# Designing a nanobody against a RelE/StbE family toxin

The target is a type II toxin-antitoxin system mRNA interferase toxin of the RelE/StbE family, from Candidatus Collierbacteria.

Target sequence: MEIEYPKRFLKAVRNLPLSEQLLLSQKIEIFKNNPQDPKLKTHQLTGKLKHIHSFSLTHSKRVLFVINDSKYIFIAVGSHDQVYR

Starting nanobody, numbered sequentially along the chain: QVQLQESGGGLVQAGGSLRLSCAASGRTFSKLHMGWFRQAPGKEREFVAAISRSGGRTYDADSVKGRFAISRDNAKNTVYLQMNSLKPEDTAVYYCAAFLFFTPGPSESEVDYWGQGTQVTVSS

The two are predicted to dock like this:
Amino acid sequence: MEIEYPKRFLKAVRNLPLSEQLLLSQKIEIFKNNPQDPKLKTHQLTGKLKHIHSFSLTHSKRVLFVINDSKYIFIAVGSHDQVYR
Amino acid sequence: QVQLQESGGGLVQAGGSLRLSCAASGRTFSKLHMGWFRQAPGKEREFVAAISRSGGRTYDADSVKGRFAISRDNAKNTVYLQMNSLKPEDTAVYYCAAFLFFTPGPSESEVDYWGQGTQVTVSS
């Protein structure tokens, strides 16, 4: 499995509290084993954003990613309003 | 907060060996991937070696492959760099690094926490 972490994604991660940074690190290890692991609650967005996938970080924060030629590209993390921008 | 402190640097003759250590404060060490970077005078900081949080995966830069070995002891919150067959071109400040995400050959932009650095000088 190939994963990319663009600089803007890494910047957003560093703005999270340390506890959430470590939780994200753990969830990405779960994702590498199985992107559809029930703990992640992974789903595809709808409408104009149907090419984007999401998994849960916390109750209020999500991780967004896209899939391109078997590569996972992590594009955003944060609350719904932060990641939808 | 993660604090990293390197030790074990010094002056060594070419062909010699050194072992660098990096101690981490706090309870987060076992949750982090670890690595080493180095910076020679007048050069950009470059990747040396990385090890996954469990110790199960390692990556080495081509320039040190077969000569350097990274290892970790999670009970002691410590990562090590065993440096053998040292060459004058290995002279640099060596930095301990911590990562949230494990990738092959990470750039310095992917490092989340840095140590202060320790000098290694290899004389001819």
């Amino acid at each position: 499995m190939e994963i990319e972490y663009p600089k803007r994604f890494l910047k957003a991660v560093r703005n999270l509290p340390l506890s959430e940074q470590l939780l994200l690190s753990q969830k990405i290890e779960i994702f590498k084993n199985n992107p559809q692991d029930p703990k992640l609650k992974t789903h595809q967005l709808t409408g104009k954003l149907k090419h984007i996938h999401s998994f849960s970080l916390t109750h209020s924060k999500r991780v967004l990613f896209v899939i391109n030629d078997s590569k996972y590209i992590f594009i955003a993390v944060g609350s719904h309003d932060q990641v939808y921008r | 907060q993660v604090q990293l402190q390197e030790s074990g640097g010094g002056l060594v003759q070419a062909g010699g060996s050194l072992r660098l250590s990096c101690a981490a404060s706090g309870r987060t060490f076992s949750k982090l991937h670890m690595g080493w970077f180095r910076q020679a005078p007048g050069k950009e900081r470059e990747f040396v070696a990385a090890i996954s949080r469990s110790g199960g995966r390692t990556y080495d830069a081509d320039s040190v492959k077969g000569r350097f070995a990274i290892s970790r002891d999670n009970a002691k919150n410590t990562v090590y760099l065993q440096m053998n067959s040292l060459k004058p071109e290995d002279t640099a400040v060596y930095y301990c690094a911590a990562f949230l995400f494990f990738t092959p050959g990470p750039s310095e932009s992917e490092v989340d926490y840095w140590g202060q650095g320790t000098q290694v000088t290899v004389s001819s």

Every structure and outcome here is a computed prediction, not a laboratory measurement.

## The CDR loops

Problem: What happens when the binder's CDR3 takes F to Y at position 102 and S to K at position 109?

Solution: Predicted binding is much weaker, so the starting design remains the current lead. Its F102 and S109 make backbone hydrogen bonds to target K32 and R14, respectively, whereas the candidate cannot be placed reliably. The new lysine may be repelled by nearby target K7, but the mutations' effects cannot be separated.

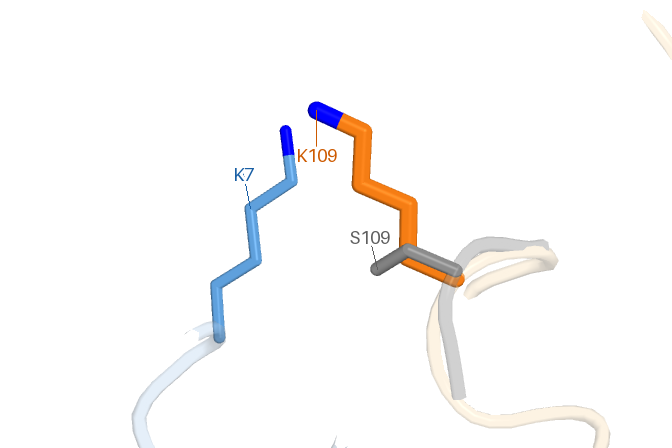
S to K at position 109 beside target K7, with the old side chain gray, the new one orange and target residues blue. Each close-up shows one of several predicted models, with close polar atoms joined by dashes; some don't hold up in repeat predictions, and the text doesn't count them.

Problem: How does L to V at position 32, in CDR1, fare?

Solution: The candidate is expected to be a much weaker binder. Binder L32 rests against target L22, and with valine no dependable pose emerges. The shorter side chain may fail to reach that hydrophobic partner.

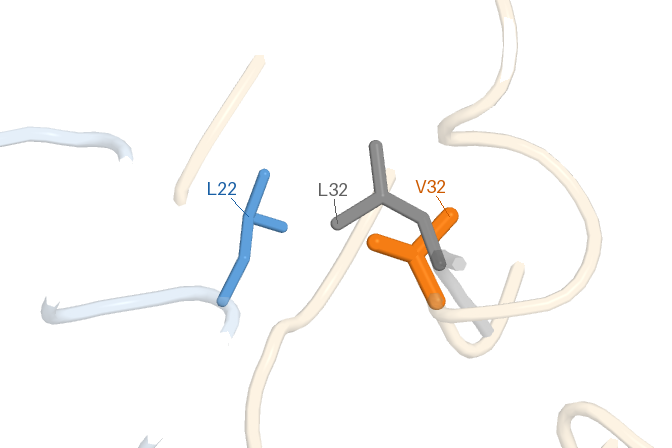
L to V at position 32, with target L22.

Problem: What follows from G to N at position 105 with E to F at position 110, both in CDR3?

Solution: Predicted binding becomes far weaker, and the binder's placement is uncertain. Binder G105 has no lasting target contact and E110 only grazes target L10 and R14, so the contacts do not explain the loss.

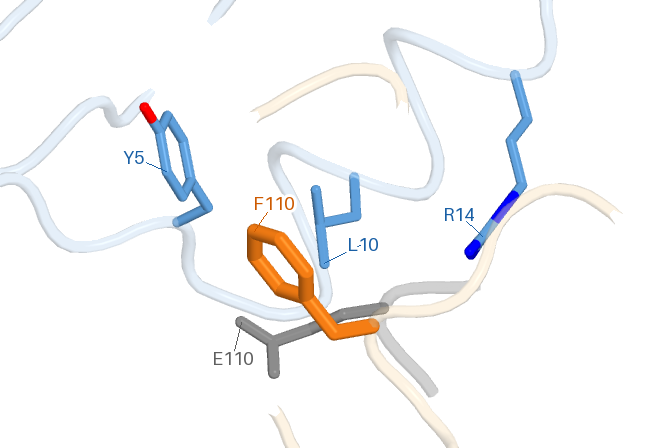
E to F at position 110, with target Y5, L10 and R14.

Problem: What about R to Y at position 53 in CDR2, together with L to N at position 100 in CDR3?

Solution: Much weaker binding is predicted, without a reliable pose. In the current lead, R53 hydrogen-bonds to target S25, while L100 lies against target Q21 and S25 and makes a backbone hydrogen bond to the latter. Polar asparagine may pack less well than leucine, though the tyrosine could also be responsible.

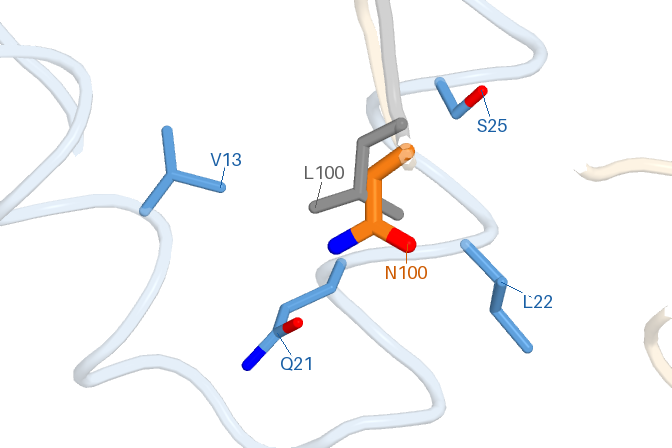
L to N at position 100, overlaid on the earlier design's pose, with target V13, Q21, L22 and S25.

## Along CDR3

Problem: How does the binder respond to F to A at position 102 plus G to N at position 105?

Solution: It is expected to bind far more weakly and has no trustworthy placement. Alanine could in principle keep the backbone hydrogen bond between binder F102 and target K32. Losing bulk at 102 or glycine's flexibility at 105 may instead disturb the loop.

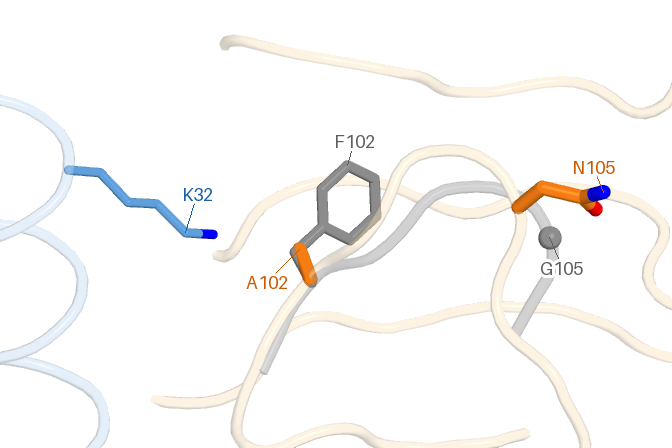
F to A at position 102 and G to N at position 105, with target K32.

Problem: What does E to F at position 110 do alone?

Solution: Predicted binding is much weaker, with the pose unresolved. This mutation is therefore harmful without the change at 105, although binder E110 only brushes target L10 and R14.

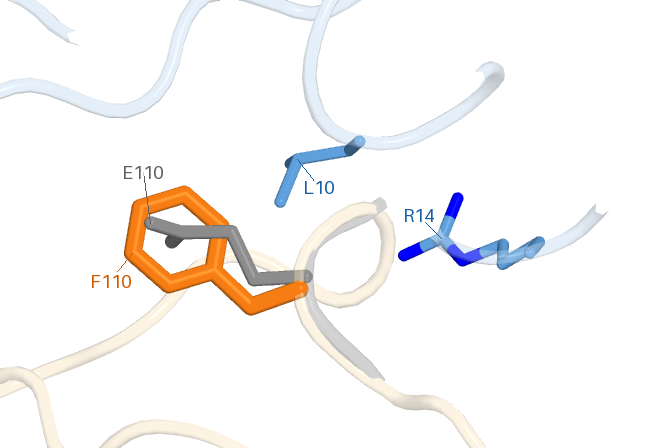
E to F at position 110, overlaid on the earlier design's pose, with target L10 and R14.

Problem: And E to L at position 110?

Solution: This too is expected to be a much weaker binder, with no clear pose. Both hydrophobic replacements fail, which suggests that glutamate's charge or polarity matters, perhaps through attraction to nearby target R14.

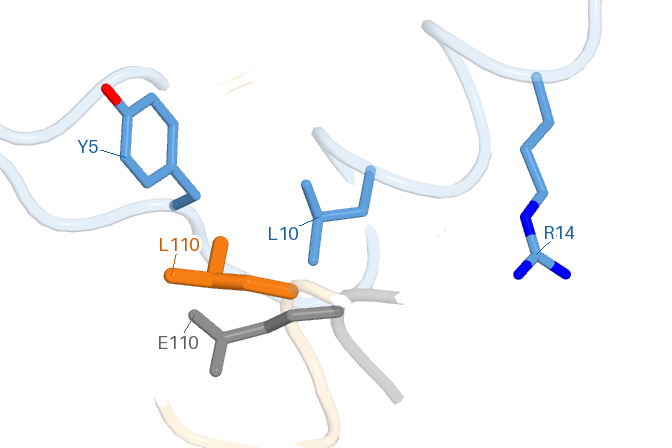
E to L at position 110, with target Y5, L10 and R14.

Problem: What is the effect of V to Y at position 111?

Solution: Far weaker binding is predicted, and the candidate cannot be positioned with confidence. The faint contact of binder V111 with target R14 hardly accounts for this. A large ring may not fit within the folded loop.

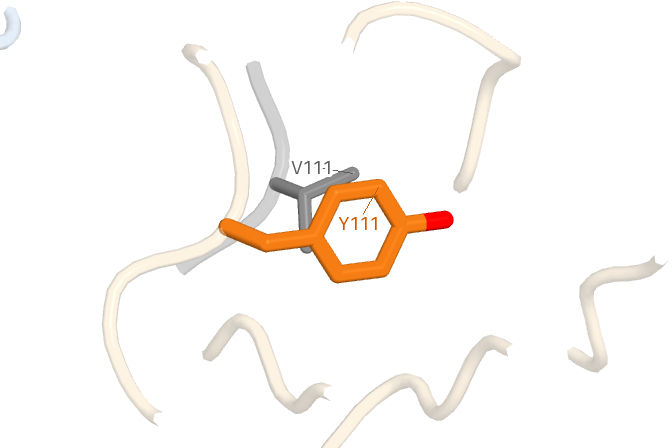
V to Y at position 111, with no target residue near enough to draw.

## CDR2 and the sides of CDR3

Problem: What comes of R to K at position 53 in CDR2 and S to D at position 109 in CDR3?

Solution: Predicted binding is stronger, and both mutations enter the current lead. Binder D109 keeps the backbone hydrogen bond to target R14 and adds packing and a salt bridge with target K7. Binder K53 loses arginine's hydrogen bond to target S25 and only skims S25, Q26 and E29. The new charge pair is a plausible cause, but neither mutation is tested alone.

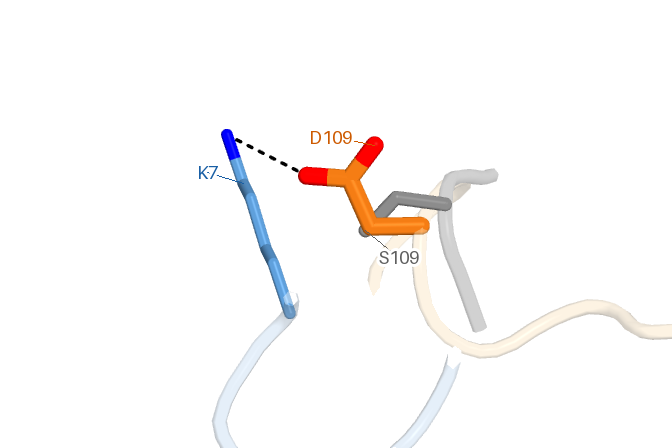
S to D at position 109, with target K7.

Problem: How do F to L at position 102 and S to T at position 107, both in CDR3, affect the design?

Solution: The candidate is expected to be a stronger binder and becomes the current lead. Binder L102 retains the backbone hydrogen bond to target K32, and position 107 has no steady contact before or after. Elsewhere, binder H33 and K53 gain hydrogen bonds to target E29 and S25, respectively, while binder Y113 loses its bond to target Q21. Together the mutations may let the loops settle differently.

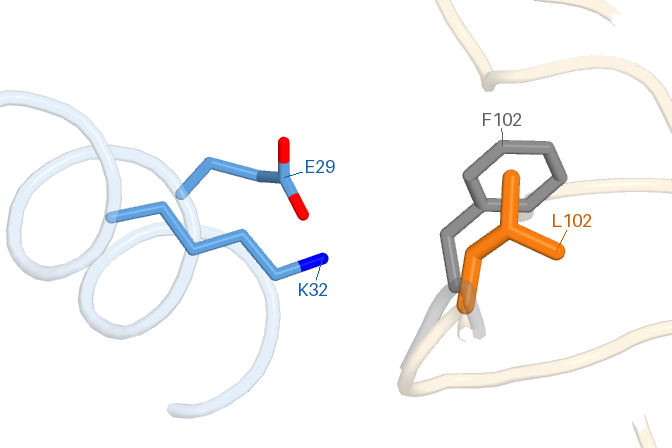
F to L at position 102, with target E29 and K32.

Problem: What does F to M at position 99, in CDR3, do?

Solution: Stronger binding is predicted, so M99 joins the current lead. Neither side chain holds a steady target contact, but neighboring binder L100 now also packs against target L22. Flexible methionine may give the loop room to adjust.

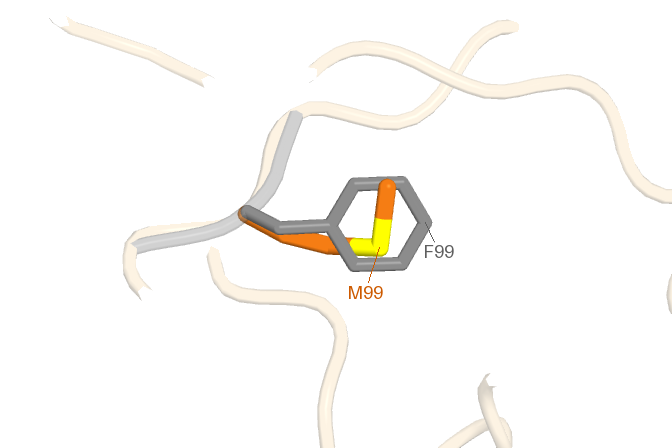
F to M at position 99, with no target residue near enough to draw.

## Facing the target's helices

Problem: How does F to I at position 101, in CDR3, turn out?

Solution: Predicted binding is much weaker. Binder F101 nestles among target Y5, F9, L10, V13, L24, S25 and I28, whereas isoleucine reaches only Y5 and I28. The smaller side chain apparently underfills this largely hydrophobic pocket, and new packing of binder H33 against target E29 does not compensate.

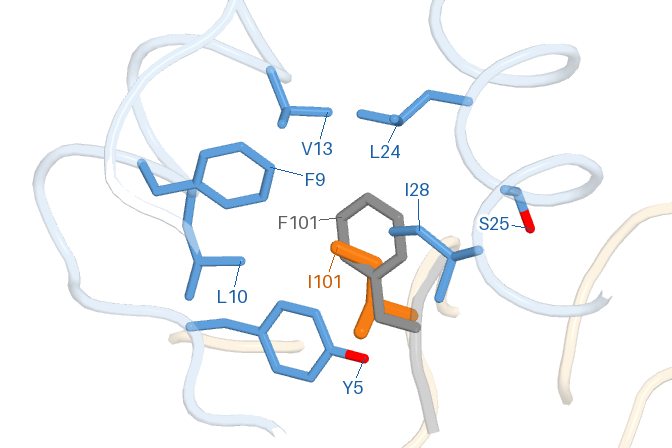
F to I at position 101, with target Y5, F9, L10, V13, L24, S25 and I28.

Problem: What results from H to R at position 33 in CDR1 with D to N at position 109 in CDR3?

Solution: The candidate is expected to be a far weaker binder and lacks a reliable pose. In the current lead, H33 hydrogen-bonds to target E29, and D109 lies against target K7 with a backbone hydrogen bond to R14. Arginine may be too long despite its suitable charge, or asparagine may forfeit attraction to K7.

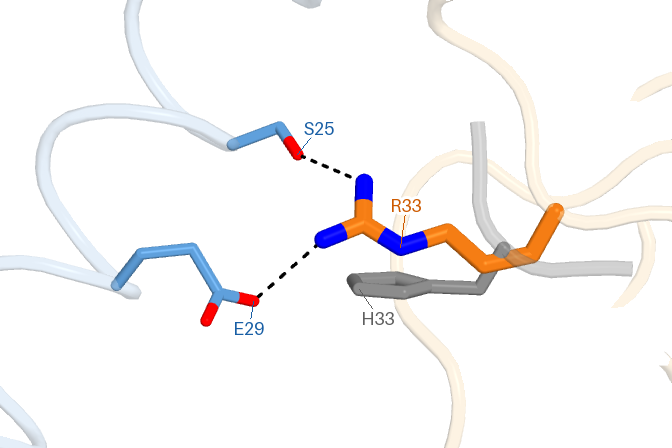
H to R at position 33, with target S25 and E29.

Problem: What if CDR3 takes V to Q at position 111 and D to W at position 112?

Solution: Much weaker binding is predicted, with the placement in doubt. Both positions in the current lead hold target R14, V111 through a backbone hydrogen bond and D112 through a salt bridge. Tryptophan cannot form that bridge, which is a likely cost, although glutamine may contribute.

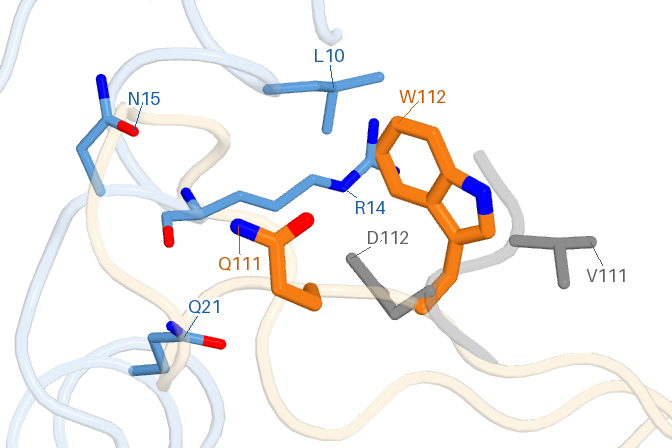
V to Q at position 111 and D to W at position 112, overlaid on the earlier design's pose, with target L10, R14, N15 and Q21.

Problem: How does T to I at position 28 in CDR1 fare alongside L to Y at position 100 in CDR3?

Solution: Predicted binding is far weaker, and no convincing pose appears. Binder T28 touches target L22, while L100 fits against target Q21, L22 and S25. Tyrosine may be too bulky there and could disrupt the backbone hydrogen bond to S25.

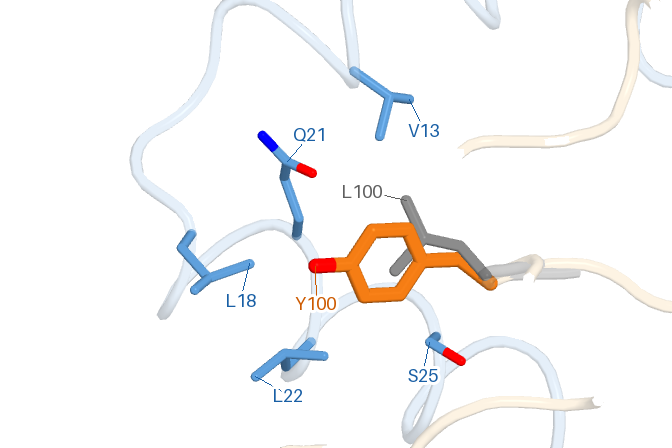
L to Y at position 100, overlaid on the earlier design's pose, with target V13, L18, Q21, L22 and S25.

Problem: What happens when T to I at position 28 is paired with K to W at position 53 in CDR2?

Solution: Predicted binding is about the same, and the current lead stays. Binder I28 reaches target L18 as well as L22, while W53 trades the hydrogen bond to target S25 for packing against Q26 and E29. Gains and losses may cancel. Since I28 is tolerated here, Y100 is the likelier cause of the previous loss.

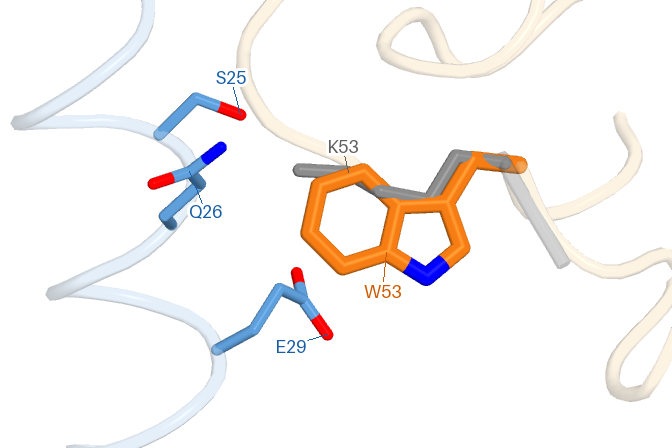
K to W at position 53, with target S25, Q26 and E29.

## The whole interface

The best design carries R to K at position 53, F to M at position 99, F to L at position 102, S to T at position 107 and S to D at position 109. Its interface is modelled with confidence, and it is expected to be a much stronger binder than the start.

Final sequence: QVQLQESGGGLVQAGGSLRLSCAASGRTFSKLHMGWFRQAPGKEREFVAAISKSGGRTYDADSVKGRFAISRDNAKNTVYLQMNSLKPEDTAVYYCAAMLFLTPGPTEDEVDYWGQGTQVTVSS

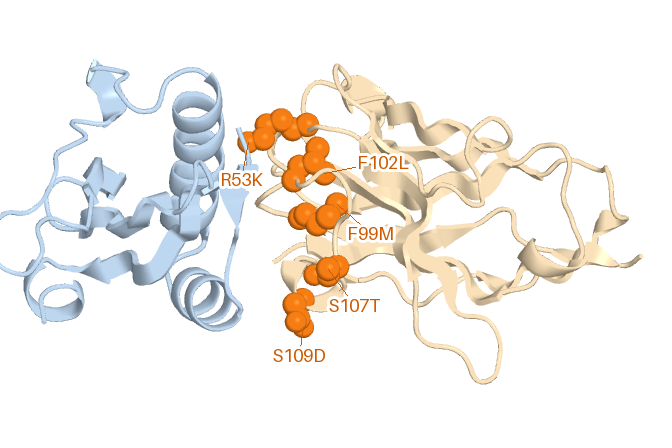
The final complex, with the target pale blue, the binder pale orange and side chains that differ from the start as orange spheres.

The predictions favor an interface centered on CDR3, with aromatic F101 filling the target's hydrophobic pocket and aliphatic L100 lying along target Q21, L22 and S25. They also favor acidic binder residues near target K7 and R14: D109, D112 and the lightly contacting E110. Backbone hydrogen bonds tie binder position 102 to target K32, and positions 109 and 111 to target R14, so loop shape probably matters too.

Around this core, polar binder H33 and K53 hydrogen-bond to target E29 and S25, binder T28 and K31 cover target L22, and binder T103 meets target Y5. Methionine is preferred to phenylalanine at binder position 99, apparently for indirect reasons.

In the binder, the predictions argue against shrinking F101 or L32, making position 110 hydrophobic, or placing tyrosine at 111. Paired mutations suggest, less firmly, avoiding asparagine or tyrosine at 100 and the loss of negative charge at 109 or 112.